A phenylalanine, its aromatic ring carried on a helix rich in alanine and arginine, marks the site examined here on the HTH merR-type domain-containing protein from Gammaproteobacteria. The site is mostly helical and mixes aliphatic side chains with basic ones.

The target has the sequence: MIKSKVENIPVGEVSFLTEIPDINKFISSDDDALDFPLSISQLALAAQTSVHTVRNYVLENLVHCEEKTKSGHSLYGLCALKRLKFIRAARAAGLLVVDIKPLLMAIDAGERKVPEDIQKLLLTKIEHRKVFLNLVTNQIEEFCN

The starting design, a minibinder of 93 residues, reads: SLMDRNLTIKELIQLIFEVISMIRQVFRLFLGEEGDKKFDIYAFLMMVMGGEEIDEEDQEEIEELLDQLFSIDGSDELSEQFKKFLAYLIFNQ

Backbone model:
Amino acid sequence: MIKSKVENIPVGEVSFLTEIPDINKFISSDDDALDFPLSISQLALAAQTSVHTVRNYVLENLVHCEEKTKSGHSLYGLCALKRLKFIRAARAAGLLVVDIKPLLMAIDAGERKVPEDIQKLLLTKIEHRKVFLNLVTNQIEEFCN
Amino acid sequence: SLMDRNLTIKELIQLIFEVISMIRQVFRLFLGEEGDKKFDIYAFLMMVMGGEEIDEEDQEEIEELLDQLFSIDGSDELSEQFKKFLAYLIFNQ
């Protein structure tokens, strides 16, 4: 029973969770102090993720380079870092990339709100995640008492 | 309720980061204070599984699967193994 639950874990989802960053550093880091522009390796380190993950997001047009070196290597600015951190936070909040894309498009368009159906979907998933985390918290507290 | 509100994108982003704070709280509770409370991952698994006992062979197999899945060495970091398994439960609901 427990064995089958572990065997069904999606590898990509588990890898993200096993690398959950220090939340205080993730949310409140002084990103402006970094020596921009960053290489892809420096960007991944600053966002506490892998270069492979960053490359995938770049290929999906979710994260954009700011400029390229003379040799053709992509360089990334503060906007790319903040966008990457936001995507990682949204994934941890229970949102899929398909859920995040409309929100990112609205941000890029300078919108203040998303369409009502998109907002309802996002809020439903966020609330479901909160309910689950409260249940887990209660289980830990009951077990430890 | 939040479902009836017409939220801005900034408010949605704030709600996302509130979830991140809740995840941090779960991990802080798991790591705990150094009181007299000790988290036993196998007792917790038995509770989740409805009281089914985990024999020695299954226990070794679970540890091996967790090590392979999370790329950890599985030595004295039982709390780390539970933290990763708890993260799996959070993701796989």

All structures are computed, and every effect on binding is a prediction drawn from them rather than a measurement. Each trial alters the best design so far, called the parent, and is judged against it. Changes always refer to the binder.

The first trial, p.Leu7Ser/p.Val48Gly, is predicted to weaken binding. In the parent, Leu7 lies in the loop before helix 1, resting against target Leu123 and hydrogen bonding through its backbone to target Gln119, while Val48 in helix 2 has no lasting contact. The variant cannot be placed reliably on the target. Serine may give up useful nonpolar surface, or glycine may loosen the helix, but the two effects cannot be separated.

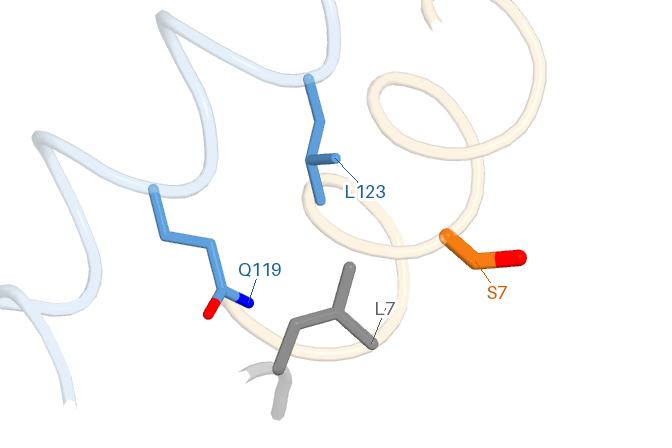
The p.Leu7Ser variant is overlaid on the parent's pose near target Gln119 and Leu123, with the old side chain gray, the new one orange and target residues blue. Here and below, any dashes link polar atoms that lie close in one sampled model; the description keeps to bonds found in a majority of the models.

With p.Ile13Lys, predicted affinity is essentially unchanged, and the parent is retained. Both side chains at this helix 1 position lie against target Phe86, which suggests that the methylene groups of lysine can stand in for isoleucine. The binder shifts, gaining a hydrogen bond from its Asn6 to target Glu116 but losing some packing along helix 1.

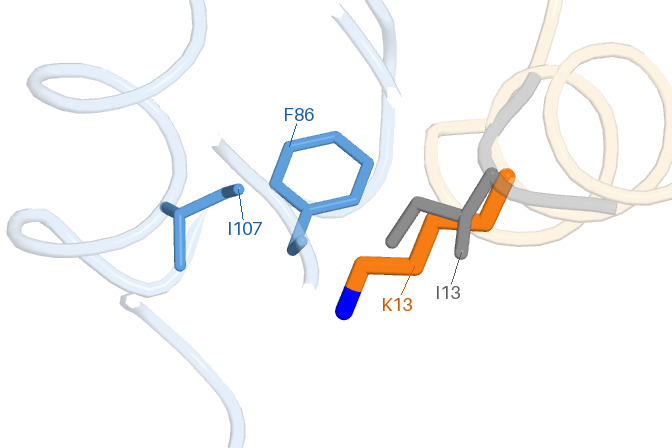
The change p.Ile13Lys is shown beside target Phe86 and Ile107.

The change p.Val19Ala is predicted to weaken binding greatly. Binder Val19, in helix 1, sits among target Ala93, Arg129 and Lys130, and no dependable pose emerges once it is shortened. A single methyl group probably fails to fill the space between the target's alanine and the aliphatic stems of its two basic residues.

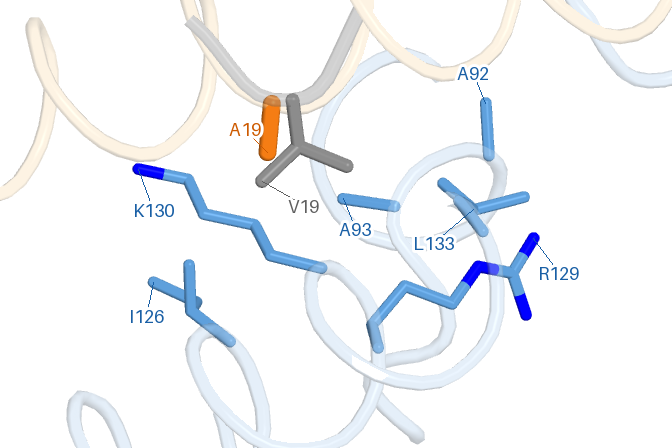
Target Ala93, Arg129, Lys130 and their neighbours surround p.Val19Ala.

At the same position, p.Val19Gln gives lower predicted affinity, though the drop is smaller. The binding geometry is again uncertain. Glutamine offers more bulk than alanine, but its flexible chain and polar amide appear to be poor substitutes for compact, branched hydrocarbon.

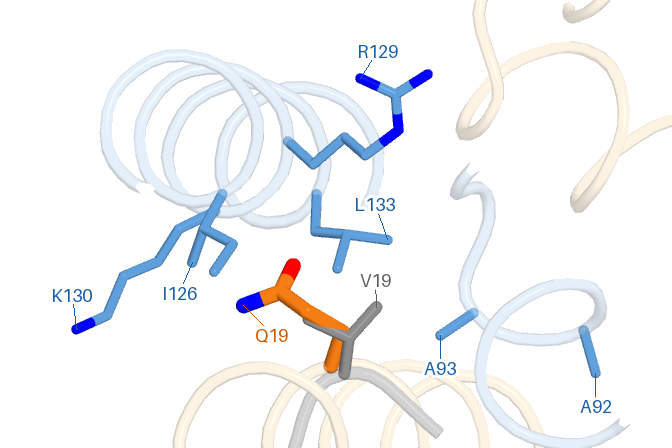
The change p.Val19Gln appears among target residues including Ala93, Ile126, Arg129 and Lys130.

For p.Ile9His, predicted affinity is lower. Near the start of helix 1, binder Ile9 contacts target Leu103, Ala106 and Ile107 and the target loop from Arg112 to Val114, forming a main-chain hydrogen bond with Arg112. The histidine variant has no well-defined placement. A flat, polar imidazole is plausibly ill suited to this largely aliphatic patch.

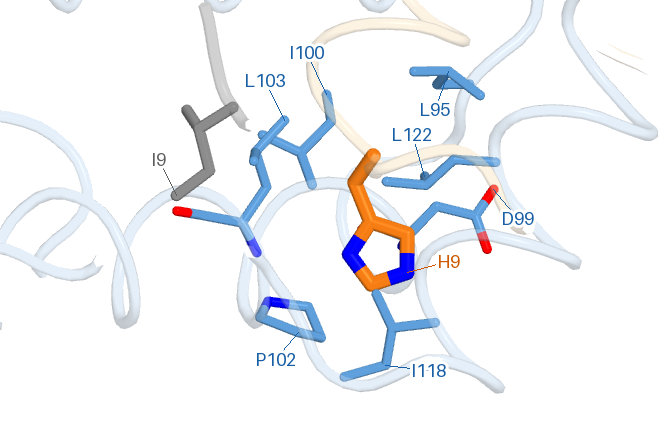
The p.Ile9His variant is laid onto the parent's pose, with target Leu95, Leu103, Ile118 and Leu122 among the residues drawn.

The next trial, p.Phe17Glu, is predicted to strengthen binding, and the variant becomes the parent. Binder Phe17 in helix 1 meets target Phe26, Ile27 and Ala89, whereas glutamate lies against target Ile23 and Ile27. In the shifted pose, binder Leu7 reaches target Val114 and binder Ile16 leaves target Leu95. Glutamate forms no salt bridge, so its own contacts do not explain the gain; removing the ring may let the helix settle more favourably.

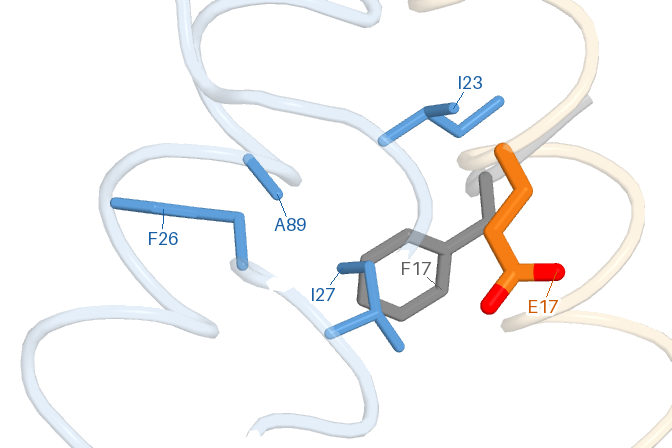
The change p.Phe17Glu is drawn with target Ile23, Phe26, Ile27 and Ala89.

On this parent, p.Val19Leu is predicted to weaken binding. Leucine keeps the partners of valine and adds target Leu95, but the binder moves: although it gains some packing elsewhere, its Leu7 and Thr8 lose their hold on target Val114 and Lys113. Taken with alanine and glutamine, this suggests that the position selects for the size and shape of valine, and that hydrophobicity alone is insufficient.

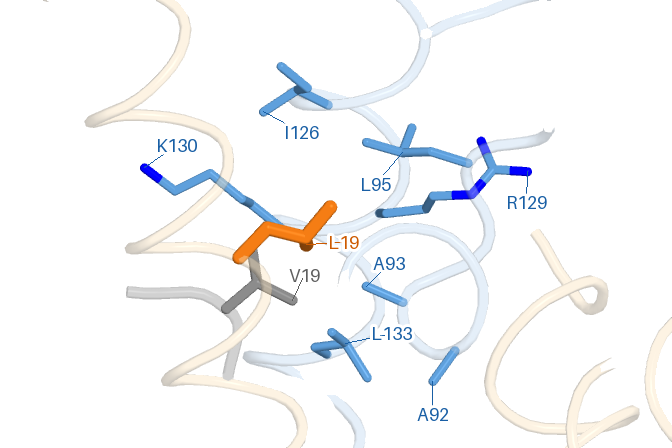
Target Ala93, Leu95, Arg129 and Lys130 are among the residues around p.Val19Leu.

Introducing p.Ser79Gln leaves predicted affinity about where it was, and the change is not kept. The pose shifts, but neither residue at this helix 4 position engages the target steadily, so the longer amide has no evident partner.

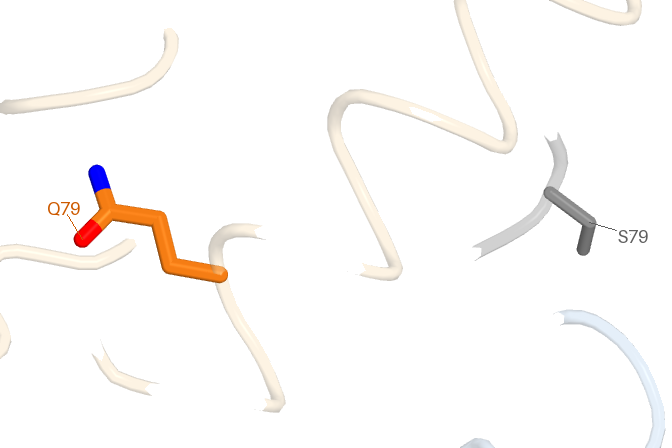
The change p.Ser79Gln is shown with the parent laid onto the new pose and no target residue close enough to draw.

The change p.Ile20Glu has no appreciable effect on predicted affinity and is set aside. Binder Ile20 in helix 1 touches target Ile23 and Ala89. Glutamate, in a different pose, contacts target Phe26, Ala89 and Ala92 and forms a salt bridge with target Arg88. The ion pair may only repay the cost of bringing a charge onto a nonpolar surface.

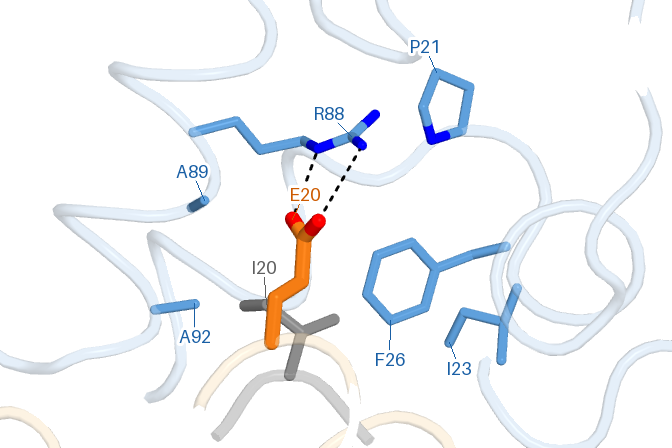
The change p.Ile20Glu appears with target residues including Ile23, Phe26, Arg88 and Ala89.

With p.Leu15Trp, predicted affinity is far lower. Binder Leu15 in helix 1 leans on target Ile126, a simple pairing of aliphatic groups, and the tryptophan variant yields no trustworthy pose. The rigid indole is probably too large to fit between the two helices.

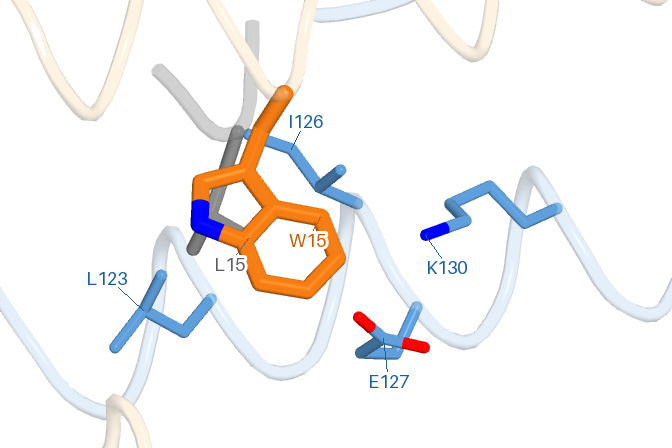
Target Leu123, Ile126, Glu127 and Lys130 flank p.Leu15Trp.

The pair p.Ile9Val/p.Ile20Lys is predicted to weaken binding severely, and the binder's placement becomes uncertain. Valine removes a carbon from the side chain that reaches target Leu103 and Ile107. Lysine brings positive charge to a position where glutamate could reach target Arg88. Looser packing and repulsion are both plausible, but neither change is tested alone.

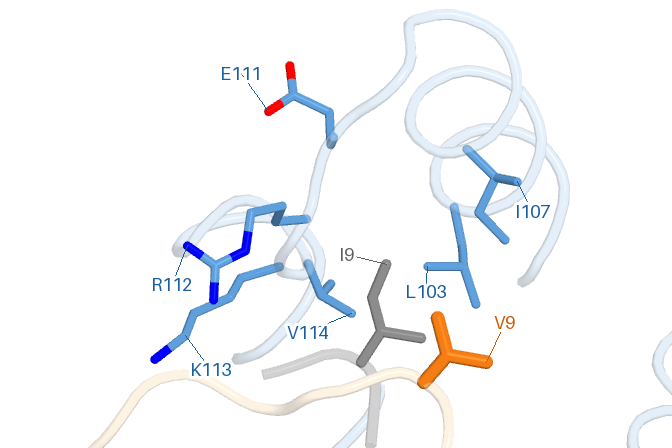
The p.Ile9Val change is shown with target Leu103, Ile107 and the loop from Glu111 to Val114.

For p.Glu18Tyr, predicted affinity is much lower than the parent's. Binder Glu18 in helix 1 forms a salt bridge with target Lys130, and the variant cannot be positioned with confidence. Tyrosine both removes the charge and adds a bulky ring, either of which might be responsible.

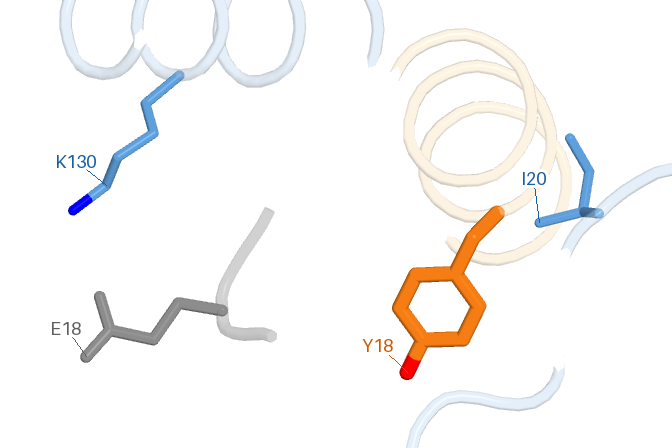
The p.Glu18Tyr variant is superimposed on the parent's pose beside target Ile20 and Lys130.

The change p.Glu18Gln makes little difference to predicted affinity, so glutamate stays. Glutamine replaces the salt bridge to target Lys130 with a hydrogen bond as the pose shifts. Charge therefore seems dispensable here, and the penalty for tyrosine more likely reflects its size or geometry.

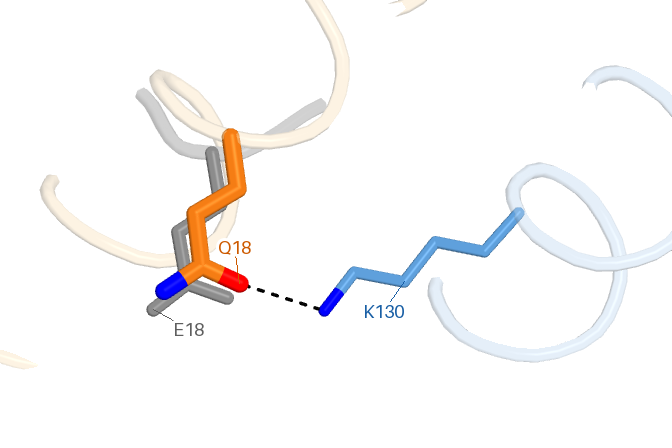
The change p.Glu18Gln is drawn next to target Lys130.

In helix 2, p.Asp40Glu is predicted to strengthen binding greatly and is carried forward. Binder Asp40 only grazes target Phe143. In the shifted pose, glutamate contacts target Ile20, hydrogen bonds to the backbone of target Ile23 and forms a salt bridge with target Arg88. Binder Phe39 also gains target Ile23, and binder Ile16 regains target Leu95, although some other helix 1 contacts lapse. Since the charge is the same, the extra methylene presumably supplies the reach needed for these polar partners.

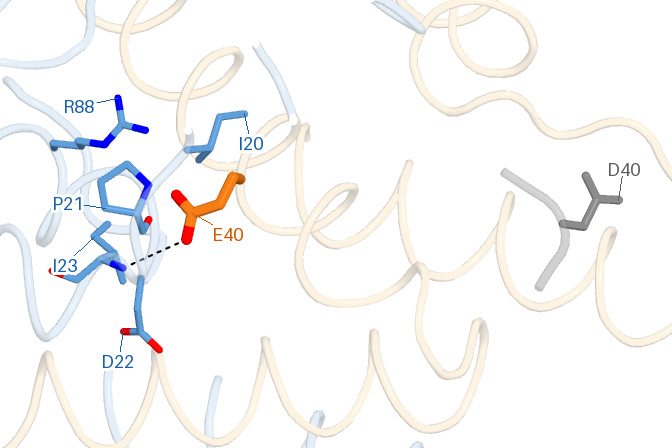
The change p.Asp40Glu is shown with the parent laid onto the new pose, near target Arg88 and Ile20 through Ile23.

Predicted affinity is about the same after p.Asp4Thr, which is not adopted. Neither aspartate nor threonine makes a persistent target contact from this position in the binder's N-terminal loop, consistent with the charge mattering little there.

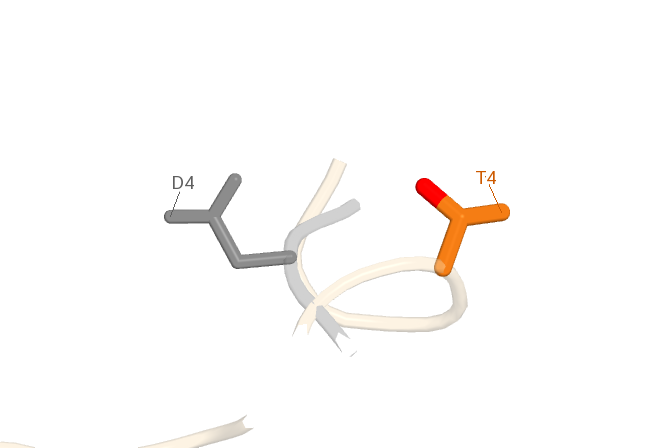
The change p.Asp4Thr appears with the parent overlaid on the new pose and no target residue within drawing range.

The combination p.Gly50Lys/p.Ile54Val leaves predicted affinity largely unaltered, and the parent stands. At the end of helix 2, where glycine scarcely meets the target, lysine rests on target Tyr57 and Val97, makes a main-chain hydrogen bond with the latter and pairs with target Glu60. In the following loop, valine loses the contact that binder Ile54 makes with target Ile2. Gains and losses may cancel, and a new salt bridge evidently does not guarantee a better prediction.

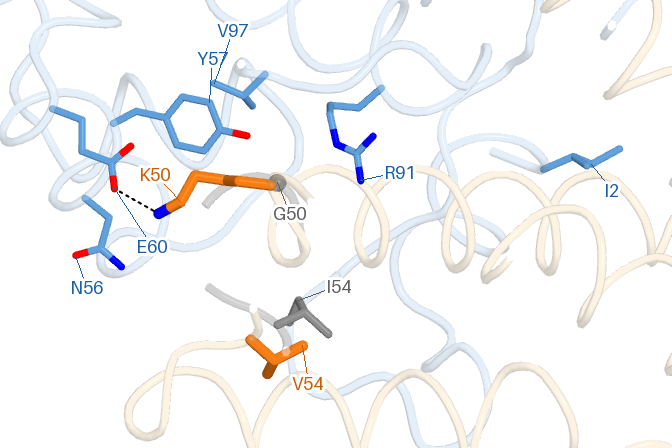
The changes p.Gly50Lys/p.Ile54Val are drawn with target residues including Ile2, Tyr57, Glu60 and Val97.

Together, p.Ile9Asp/p.Gly51Phe are predicted to weaken binding. Aspartate gives up the packing and main-chain hydrogen bond of binder Ile9 and merely brushes target Val114. In the loop after helix 2, phenylalanine trades the backbone hydrogen bonds from binder Gly51 to target Asn56 and Tyr57 for packing against those residues and target Glu60, Leu62 and Val97. A cost at position 9 would agree with the histidine result, although this pair does not isolate it.

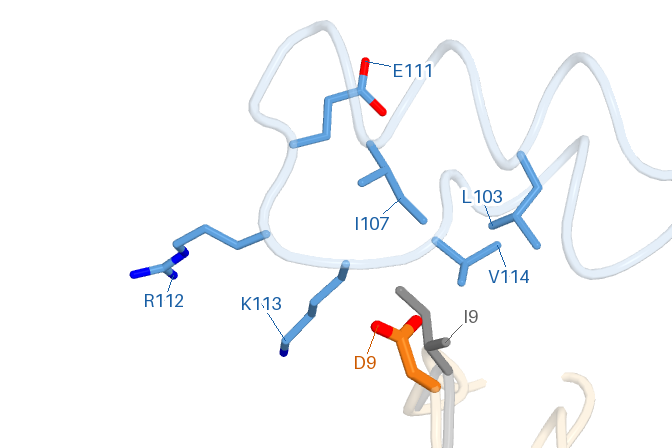
Target Leu103, Ile107 and the loop from Glu111 to Val114 are shown around p.Ile9Asp.

With p.Ile20Ala/p.Phe44Gln, predicted affinity is higher, and both changes are kept. Alanine retains the contact with target Ala89 but releases target Ile23. In helix 2, where binder Phe44 lies against target Ile9 and Thr49, glutamine hydrogen bonds to target Thr49 and Thr53. The pose shifts, and binder Ile9 adds target Ala106 and Glu111 while binder Leu7 loses target Val114. An amide suits the threonines, and a smaller residue may ease the seating of helix 1, but the credit cannot be divided.

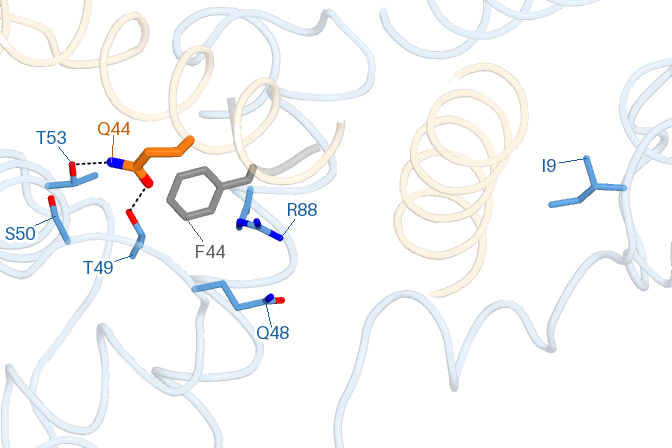
The p.Phe44Gln change is shown with target residues including Ile9, Gln48, Thr49 and Thr53.

This variant, carrying p.Phe17Glu/p.Ile20Ala/p.Asp40Glu/p.Phe44Gln, is the best design overall, with a confidently modelled interface and a predicted affinity far higher than that of the starting design.

Its sequence is: SLMDRNLTIKELIQLIEEVASMIRQVFRLFLGEEGDKKFEIYAQLMMVMGGEEIDEEDQEEIEELLDQLFSIDGSDELSEQFKKFLAYLIFNQ

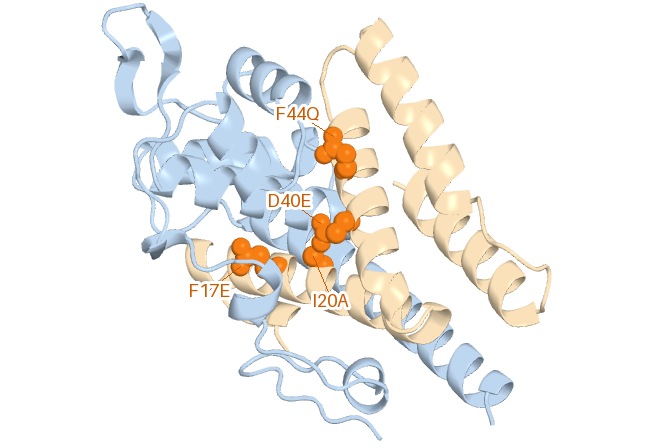
The final complex is shown with the target in pale blue, the binder in pale orange and the side chains that differ from the start as orange spheres.

The predictions favour a binder whose first helix presents closely fitted aliphatic side chains. Binder Ile9 occupies the patch at target Leu103 and Ile107, binder Val19 fits among target Ala93, Arg129 and Lys130, and leucine is preferred to tryptophan at position 15. Binder Leu12, Ile16 and Ile23 extend this face, though none is tested. Position 13 accepts either isoleucine or lysine against target Phe86, and position 17 does better with glutamate than phenylalanine. Position 18 tolerates glutamate or glutamine, and in the final model it lies against target Ile23 without its earlier salt bridge.

On the second helix, the predictions favour polar groups with enough reach. Binder Glu40, the source of the largest predicted gain, ends up paired with target Arg88 and hydrogen bonded to target Gln48. Binder Gln44, favoured in combination with Ala20, engages target Thr49 and Thr53. The models argue against large aromatic rings at binder positions 15 and 18, polar replacements for Ile9, and side chains either smaller or longer than valine at position 19.